The target is the bacterial small ribosomal subunit protein bS18: MAYRRRKKKIKKCRLCEMKLDYVDYKDTRLLSEFLTDKGKIIPKRLTGNCSKHQRMVKVAIKRARQMGLLPYLKI

The starting binder is an antibody Fv: VH: EVQLVQSGAEVKKPGSSVKVSCKASGYTFTNYFVHWVRQAPGQGLEWIGEINPLAGETKYNQKFKDRATLTVDKSTSTAYMELSSLRSEDTAVYYCARGSLINFVSYLRVWGQGTLVTVSS VL: DIQMTQSPSSVSASVGDRVTITCKASQSVSYRLAWYQQKPGKSPKLLIYKGYLLASGVPSRFSDSGSGTDFTLTISSLQPEDFATYFCQQSSYNSDTFGGGTKVEIK

Predicted starting complex, target first:
């Protein structure tokens, strides 16, 4: 019997692979990759980010929201 | 209901410009990226670019960056795509589509009906 | 940018057939692949996103598999409403790229 498999690859920190030293709060396409469908910041265990980049992403997202560049999506 | 309604078909001469509109309804316009995709007759889909309607930030397919301009009017919930220096190869159906500001961006769930742009000498 | 090569360009099949469509990326892509169905004269419709999640209302006979550069869409038992053109799409943080399309035709 063949099972339909749901495959989630083990993620490496993509921002390390991109060699980013900082996360630009104005790059809203990049930041949106780290938000859930409800607009919440995805926790580190699910993003695969290293601790350094996860903190950078969190700060950048909060700053973008404060500057009116990303919405606060509420249910 | 979530809808994207585009402007009507256009016939243009080479060297001119076209501006296609895309009016959104049924959702908060500034919460979602708007993408533009075209399809030449009998051909596949080609991504032109996207705009964040809240921030005004754009990204373009490198092929179009010098000729395409994406804009929005927040007050009317309308996105626009302008393509300049038209050639016969630009004859296509042009679609707007709603993407996401949410993780795993660019999954285009809602599409406009398409706008045929014909470029002929 | 990443190029997506889709094959075959067309396939003739009968109702009940298993149909497999492939997309090959010029560089490794992650789980950021989507599949679309388009019927003549209509806008595309999202079928699969995030490389494995079915969109709302999409029947379970649609599935995908693959990793790295090679991905497949499978229709396990083709139905009359499945005759259409299918496109893959990759989404990177700075651009989207579509495959060239596969037309599934009645035999």
């Amino acid at each position: 019997m063949a099972y339909r498999r749901r495959k989630k690859k083990i993620k490496k920190c993509r921002l390390c692979e991109m060699k980013l030293d900082y996360v630009d709060y104005k790059d809203t396409r990049l930041l949106s990759e780290f938000l859930t469908d409800k607009g919440k910041i995805i926790p580190k265990r699910l993003t695969g980010n290293c601790s350094k980049h996860q903190r950078m992403v969190k700060v950048a997202i909060k700053r973008a929201r404060q500057m009116g560049l990303l919405p606060y999506l509420k249910i | 209901e979530v809808q994207l309604v585009q402007s009507g078909a256009e016939v243009k001469k080479p060297g001119s410009s076209v501006k296609v509109s895309c009016k959104a309804s049924g959702y908060t316009f500034t919460n979602y990226f708007v993408h533009w995709v075209r399809q030449a007759p009998g051909q596949g889909l080609e991504w032109i670019g996207e705009i964040n309607p809240l921030a005004g930030e754009t990204k373009y397919n490198q092929k179009f960056k010098d000729r395409a301009t994406l804009t929005v009017d927040k007050s009317t919930s309308t996105a626009y795509m302008e393509l300049s220096s038209l050639r016969s190869e630009d004859t296509a159906v042009y679609y707007c589509a709603r993407g996401s500001l949410i993780n795993f961006v660019s999954y285009l769930r809602v599409w406009g009906q398409g706008t045929l742009v014909t470029v002929s000498s | 940018d990443i190029q997506m090569t889709q094959s075959p360009s067309s396939v003739s099949a009968s109702v009940g057939d298993r149909v497999t469509i492939t997309c090959k990326a010029s560089q490794s892509v992650s789980y950021r692949l989507a599949w679309y169905q388009q019927k003549p004269g209509k806008s595309p419709k999202l079928l699969i996103y995030k490389g494995y999640l079915l969109a709302s209302g999409v029947p379970s006979r649609f599935s995908d598999s693959g990793s790295g550069t090679d991905f497949t869409l499978t229709i396990s038992s083709l139905q009359p409403e499945d005759f259409a053109t299918y496109f893959c799409q990759q989404s990177s943080y700075n651009s989207d790229t579509f495959g060239g399309g596969t037309k599934v035709e009645i035999k």

The site centres on the target helix running from T28 to F34, the loop after it, and a second loop around G68 to L73. Target R29 is held between the antibody chains, forming salt bridges with heavy-chain E50 and light-chain D96. Numbering is sequential along each chain rather than by an antibody scheme. None of these binders has been made or assayed; structures and outcomes alike are computed.

Trial 1 is heavy-chain A55I, in CDR-H2, where the alanine rests against target L69. When introduced into this binder, the substitution is predicted to impair binding. No reliable pose emerges, but a branched side chain may be too bulky where a methyl group already reaches the target.

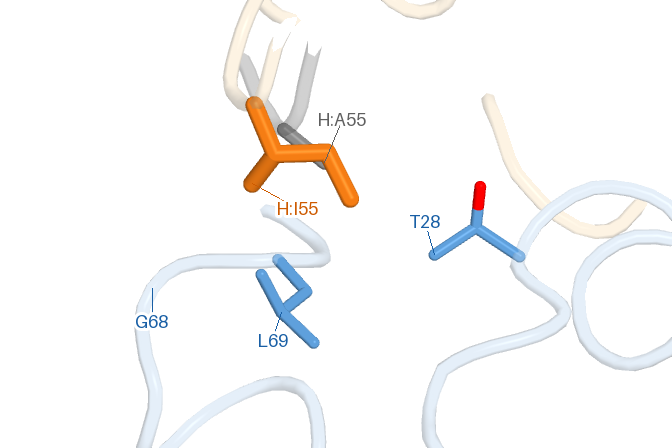
Heavy-chain A55I laid onto the earlier pose, with the old side chain in gray, the new one in orange and target T28, G68 and L69 in blue. These views use one predicted model apiece and draw its polar contacts as dashes; the text follows the consensus of the predictions, so the two can differ.

Trial 2 is heavy-chain L54W + light-chain S91Q. The leucine lies along target G68 to P71, and the serine hydrogen-bonds to target R29. This variant is expected to bind more loosely than the running best. Its placement is uncertain; both side chains grow, and either could crowd an existing contact.

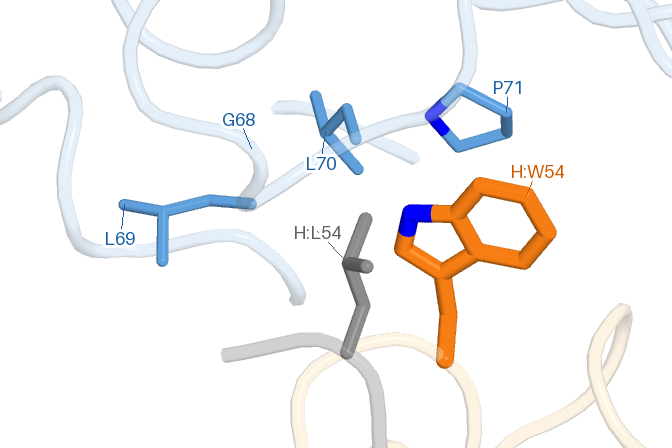
Heavy-chain L54W beside target G68, L69, L70 and P71.

Trial 3 is light-chain Y93N, in CDR-L3. The tyrosine leans on target M18 and L30, while its backbone hydrogen-bonds to target R29. The predicted consequence for complex formation is a loss. Without a dependable pose, I can only infer that a small polar amide is a poor replacement for a ring against hydrophobic side chains.

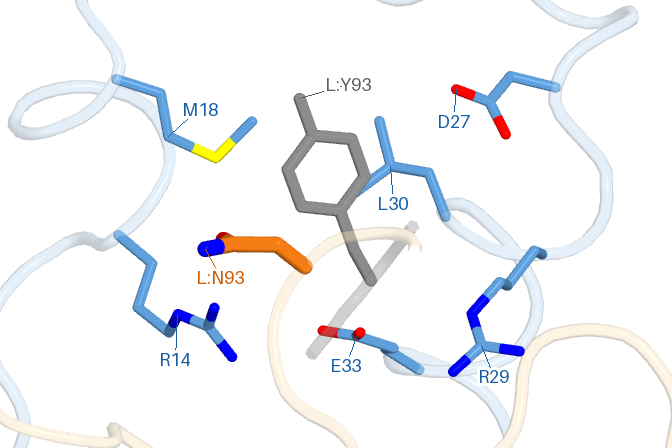
Light-chain Y93N laid onto the earlier pose, near target M18, R29 and L30.

Trial 4 is heavy-chain L101I, at a CDR-H3 residue that just grazes target S32, L35 and P71. With this modification, computed affinity falls. The complex is not modelled with confidence, and such light contacts do not explain the result. Branching closer to the backbone might disturb the loop.

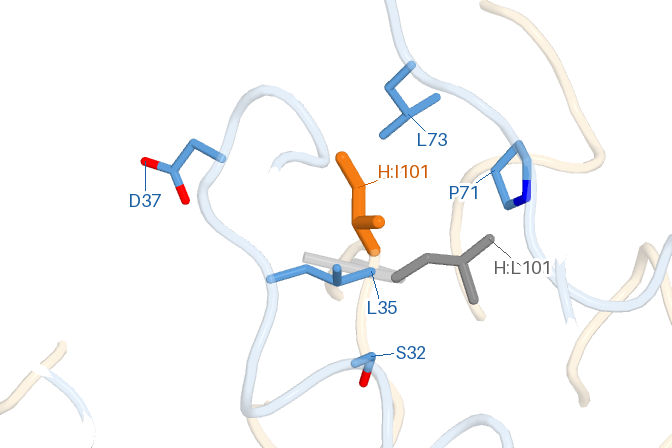
Heavy-chain L101I laid onto the earlier pose, near target S32, L35 and P71.

Trial 5 is heavy-chain I102F, where the isoleucine sits against target T36 and D37. Once it is made, the modelled interaction is strengthened, and this becomes the running best. The phenylalanine gives up target T36, keeps D37 and reaches L35, G39, P71, L73 and K74. The larger, flat side chain probably helps by burying nonpolar surface across both target loops. Elsewhere, light-chain R32 stops resting on target R14.

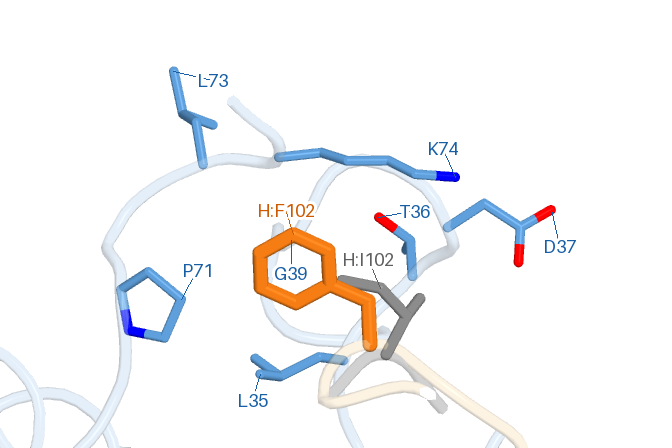
Heavy-chain I102F among target L35, T36, D37, G39, P71, L73 and K74.

Trial 6 is heavy-chain F102H + light-chain S95D, replacing that loop-spanning phenylalanine and a serine whose backbone hydrogen-bonds to target R29. Introduced together, they are predicted to impair binding severely. There is no trustworthy pose. Histidine may be too polar for the patch, or the aspartate may be unwelcome beside light-chain D96; the two cannot be separated here.

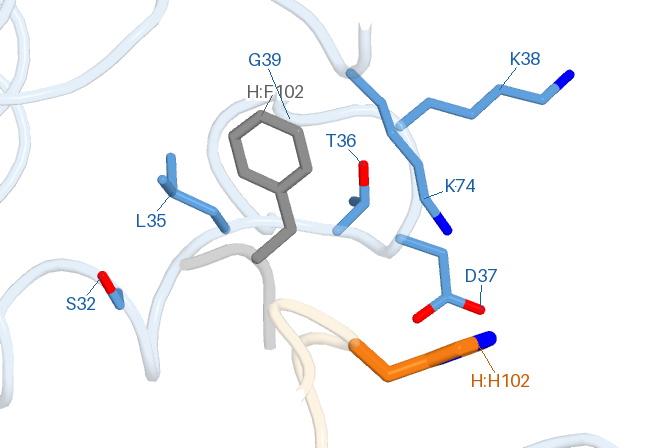
Heavy-chain F102H laid onto the earlier pose, near target L35, D37, G39 and K74.

Trial 7 is heavy-chain N52G + light-chain Y93W. The asparagine hydrogen-bonds to target T28 and the backbone of target L69, and the tyrosine covers target M18 and L30. The expected result is a far looser binder than the running best. No convincing complex is obtained. Glycine cannot supply side-chain hydrogen bonds and tryptophan may be oversized, so either could be responsible.

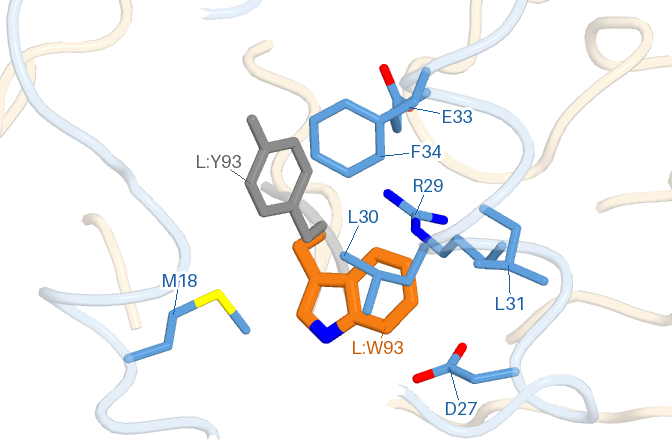
Light-chain Y93W laid onto the earlier pose, near target M18, L30, E33 and F34.

Trial 8 is light-chain Y93F, which removes only the hydroxyl from the ring lying on target M18 and L30. The predicted consequence is a gain, and the substitution is carried forward. The residue keeps those contacts and its backbone bond to target R29, and now also meets target R14, L15, E33 and F34. Without a hydroxyl that needs water or a bonding partner, the ring can presumably settle further between the helices. That would fit the predicted loss with polar asparagine here.

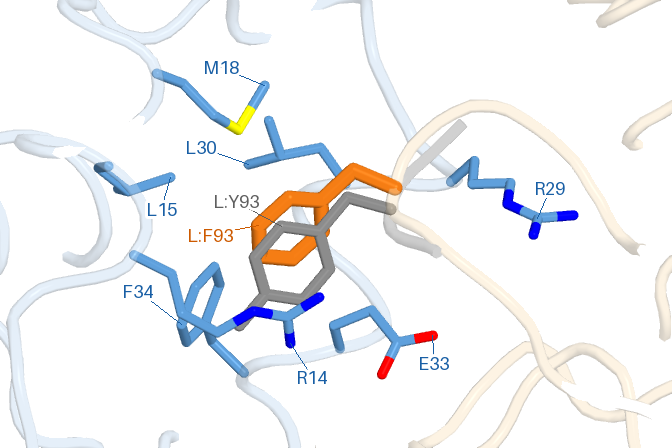
Light-chain Y93F among target R14, L15, M18, L30, E33 and F34.

Trial 9 is heavy-chain F104G, removing a ring that only brushes target E33. With this modification, computed affinity holds about steady, and the running best keeps its phenylalanine. Glycine makes the same marginal contact, which suggests that this ring, unlike the one at heavy-chain 102, contributes little to the interface.

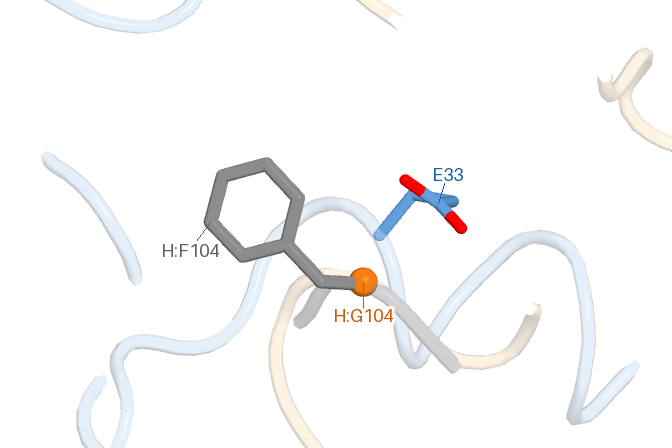
Heavy-chain F104G beside target E33.

Trial 10 is heavy-chain F33W + L54W. The phenylalanine, in CDR-H1, lies against target R29, and the leucine against target G68 to P71. Once both are made, the modelled interaction is badly undermined. The pose is unresolved, though crowding seems plausible. Heavy-chain L54W has now appeared in two unfavorable pairs, but neither isolates it.

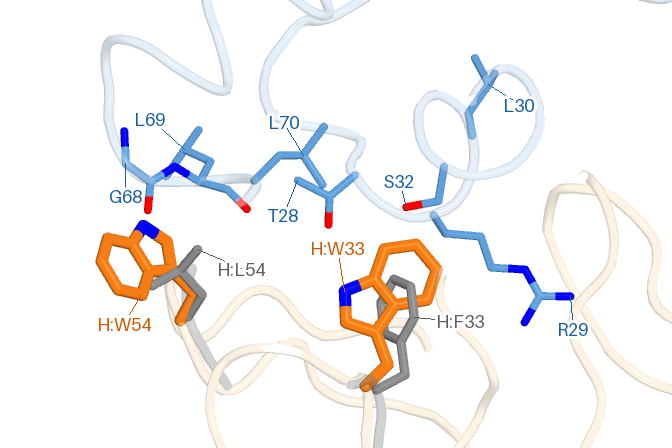
Heavy-chain F33W + L54W laid onto the earlier pose, near target T28, R29, S32 and G68 to L70.

Trial 11 is heavy-chain V105P + light-chain S92D. The valine contacts target R29 and S32, and the serine's backbone hydrogen-bonds to target R29. When introduced, the pair is predicted to improve binding, and both join the running best. The proline lies against target E33 and the aspartate retains the backbone bond, although heavy-chain L101 loses a backbone hydrogen bond to target S32. Proline may stiffen CDR-H3 in a useful shape, and aspartate may suit the nearby arginine's charge, but neither can take the credit alone.

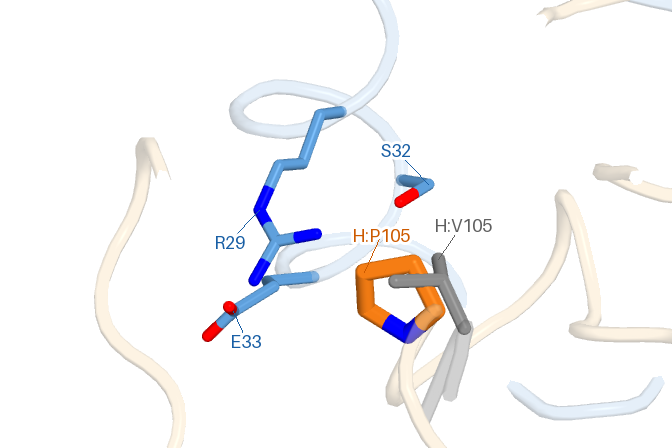
Heavy-chain V105P beside target R29, S32 and E33.

Trial 12 is heavy-chain P105A, exchanging the proline that now rests on target E33. The variant is expected to be looser than the running best. Alanine makes only glancing contact with target S32, while heavy-chain N103 picks up target T36. Proline is therefore favored over alanine, perhaps for its ring contact, its rigidity or both, although this does not establish its advantage over valine.

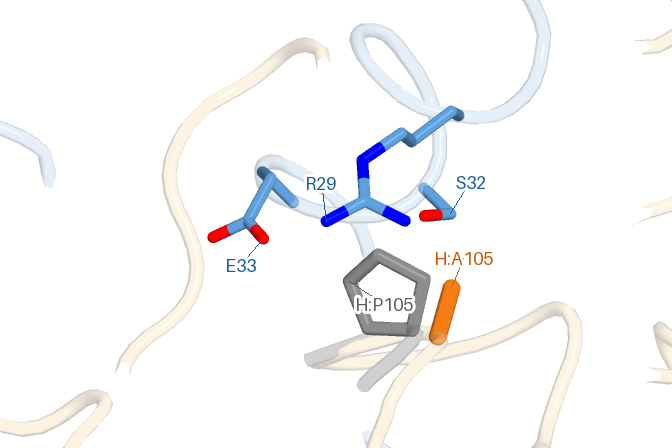
Heavy-chain P105A beside target R29, S32 and E33.

Trial 13 is heavy-chain L101T + light-chain G51W. The leucine skims target S32, L35, L70 and P71, and the glycine, in CDR-L2, just reaches target R6. The predicted consequence is a large loss. Neither new residue holds a consistent contact, and the damage spreads along CDR-H3: heavy-chain F102 loses target L73, heavy-chain N103 its backbone bond to target S32, and heavy-chain P105 its contact with target E33. Together with trial 4, this suggests that the leucine supports the loop's shape, though the bulky tryptophan could equally be at fault.

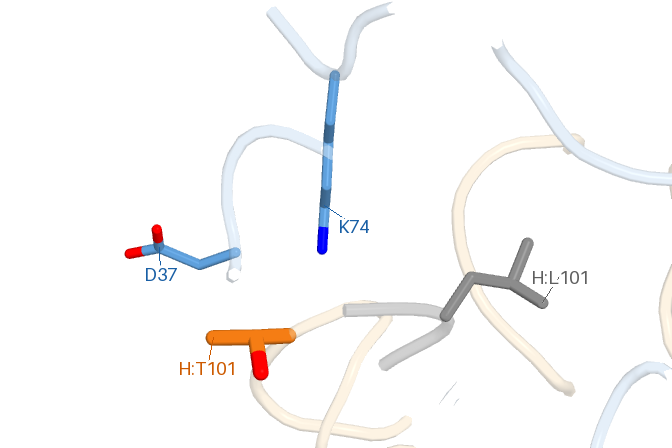
Heavy-chain L101T near target D37 and K74, with the old binder laid onto the new pose.

Trial 14 is light-chain S30M, at a CDR-L1 serine with no persistent target contact. So modified, the binder has roughly unchanged computed affinity, and the substitution is not kept. The methionine merely grazes target E17, probably burying too little surface to matter.

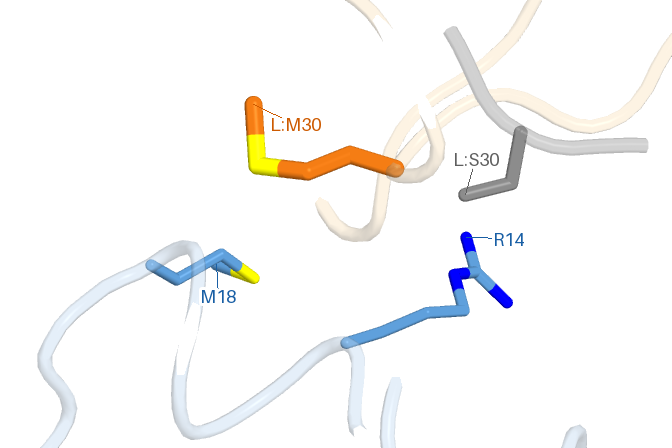
Light-chain S30M near target R14 and M18, with the old binder laid onto the new pose.

Trial 15 is heavy-chain E57I + R109D. The glutamate hydrogen-bonds to target T28 but sits near the like charge of target D27; the arginine has no lasting contact with the target. Once both are made, the modelled interaction is strengthened, and both are kept. The isoleucine lies against target K26 and L69, while the aspartate stays clear of the target. Trading a hydrogen bond for nonpolar contact and relief from repulsion is a plausible explanation, but an indirect effect of the charge reversal cannot be excluded.

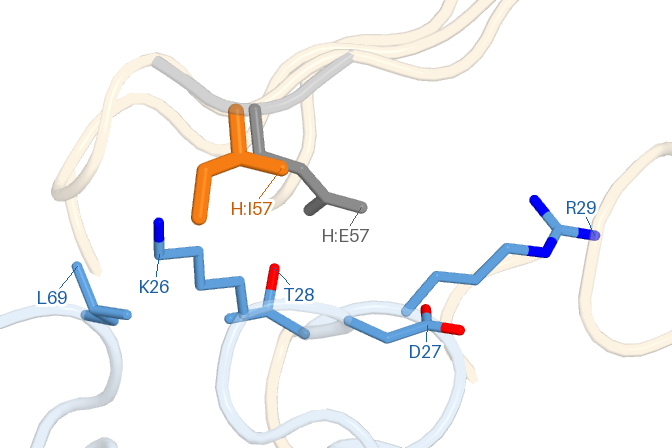
Heavy-chain E57I among target K26, D27, T28 and L69.

The best design overall carries heavy-chain E57I + I102F + V105P + R109D and light-chain S92D + Y93F. It is predicted to bind far better than the starting antibody, and its interface is modelled with confidence.

Its sequence is: VH: EVQLVQSGAEVKKPGSSVKVSCKASGYTFTNYFVHWVRQAPGQGLEWIGEINPLAGITKYNQKFKDRATLTVDKSTSTAYMELSSLRSEDTAVYYCARGSLFNFPSYLDVWGQGTLVTVSS VL: DIQMTQSPSSVSASVGDRVTITCKASQSVSYRLAWYQQKPGKSPKLLIYKGYLLASGVPSRFSDSGSGTDFTLTISSLQPEDFATYFCQQSDFNSDTFGGGTKVEIK

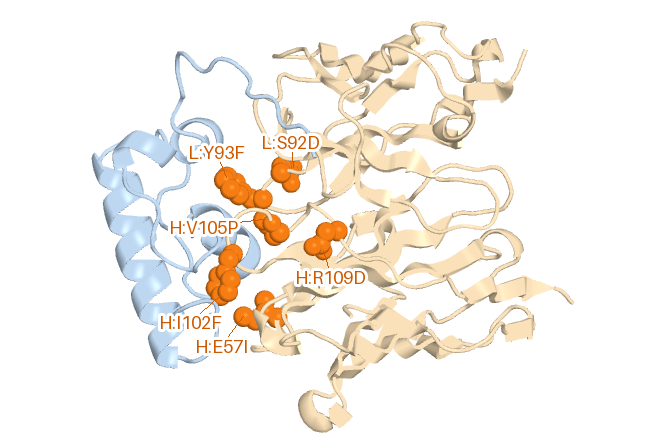
The whole final complex, with the target in pale blue, the binder in pale orange and side chains that differ from the start as orange spheres.

What the predictions favor against this target is a polar grip on its R29, surrounded by closely fitted nonpolar side chains. The grip uses acids at heavy-chain 50 and light-chain 96, phenylalanine at heavy-chain 33, and hydrogen bonds from heavy-chain S106 and the CDR-L3 backbone. Nearby, heavy-chain N52 bonds to target T28 and L69, heavy-chain K59 pairs with target D27, and the backbone of heavy-chain N103 bonds to target S32 and L35. The importance of these is read mainly from the models, since none is changed alone.

Around that core, the clearest preferences are phenylalanine at heavy-chain 102, bridging the target loops, and at light-chain 93, between the helices. The predictions also favor a small residue at heavy-chain 55, leucine at 101 and proline at 105 and, on evidence from pairs only, leucine at heavy-chain 54 and a nonpolar residue at 57 in place of an acid near target D27. They argue against polar replacements for the two key rings and against extra bulk where the fit is already close: every variant with an added tryptophan is predicted to bind worse, though each carries a second substitution.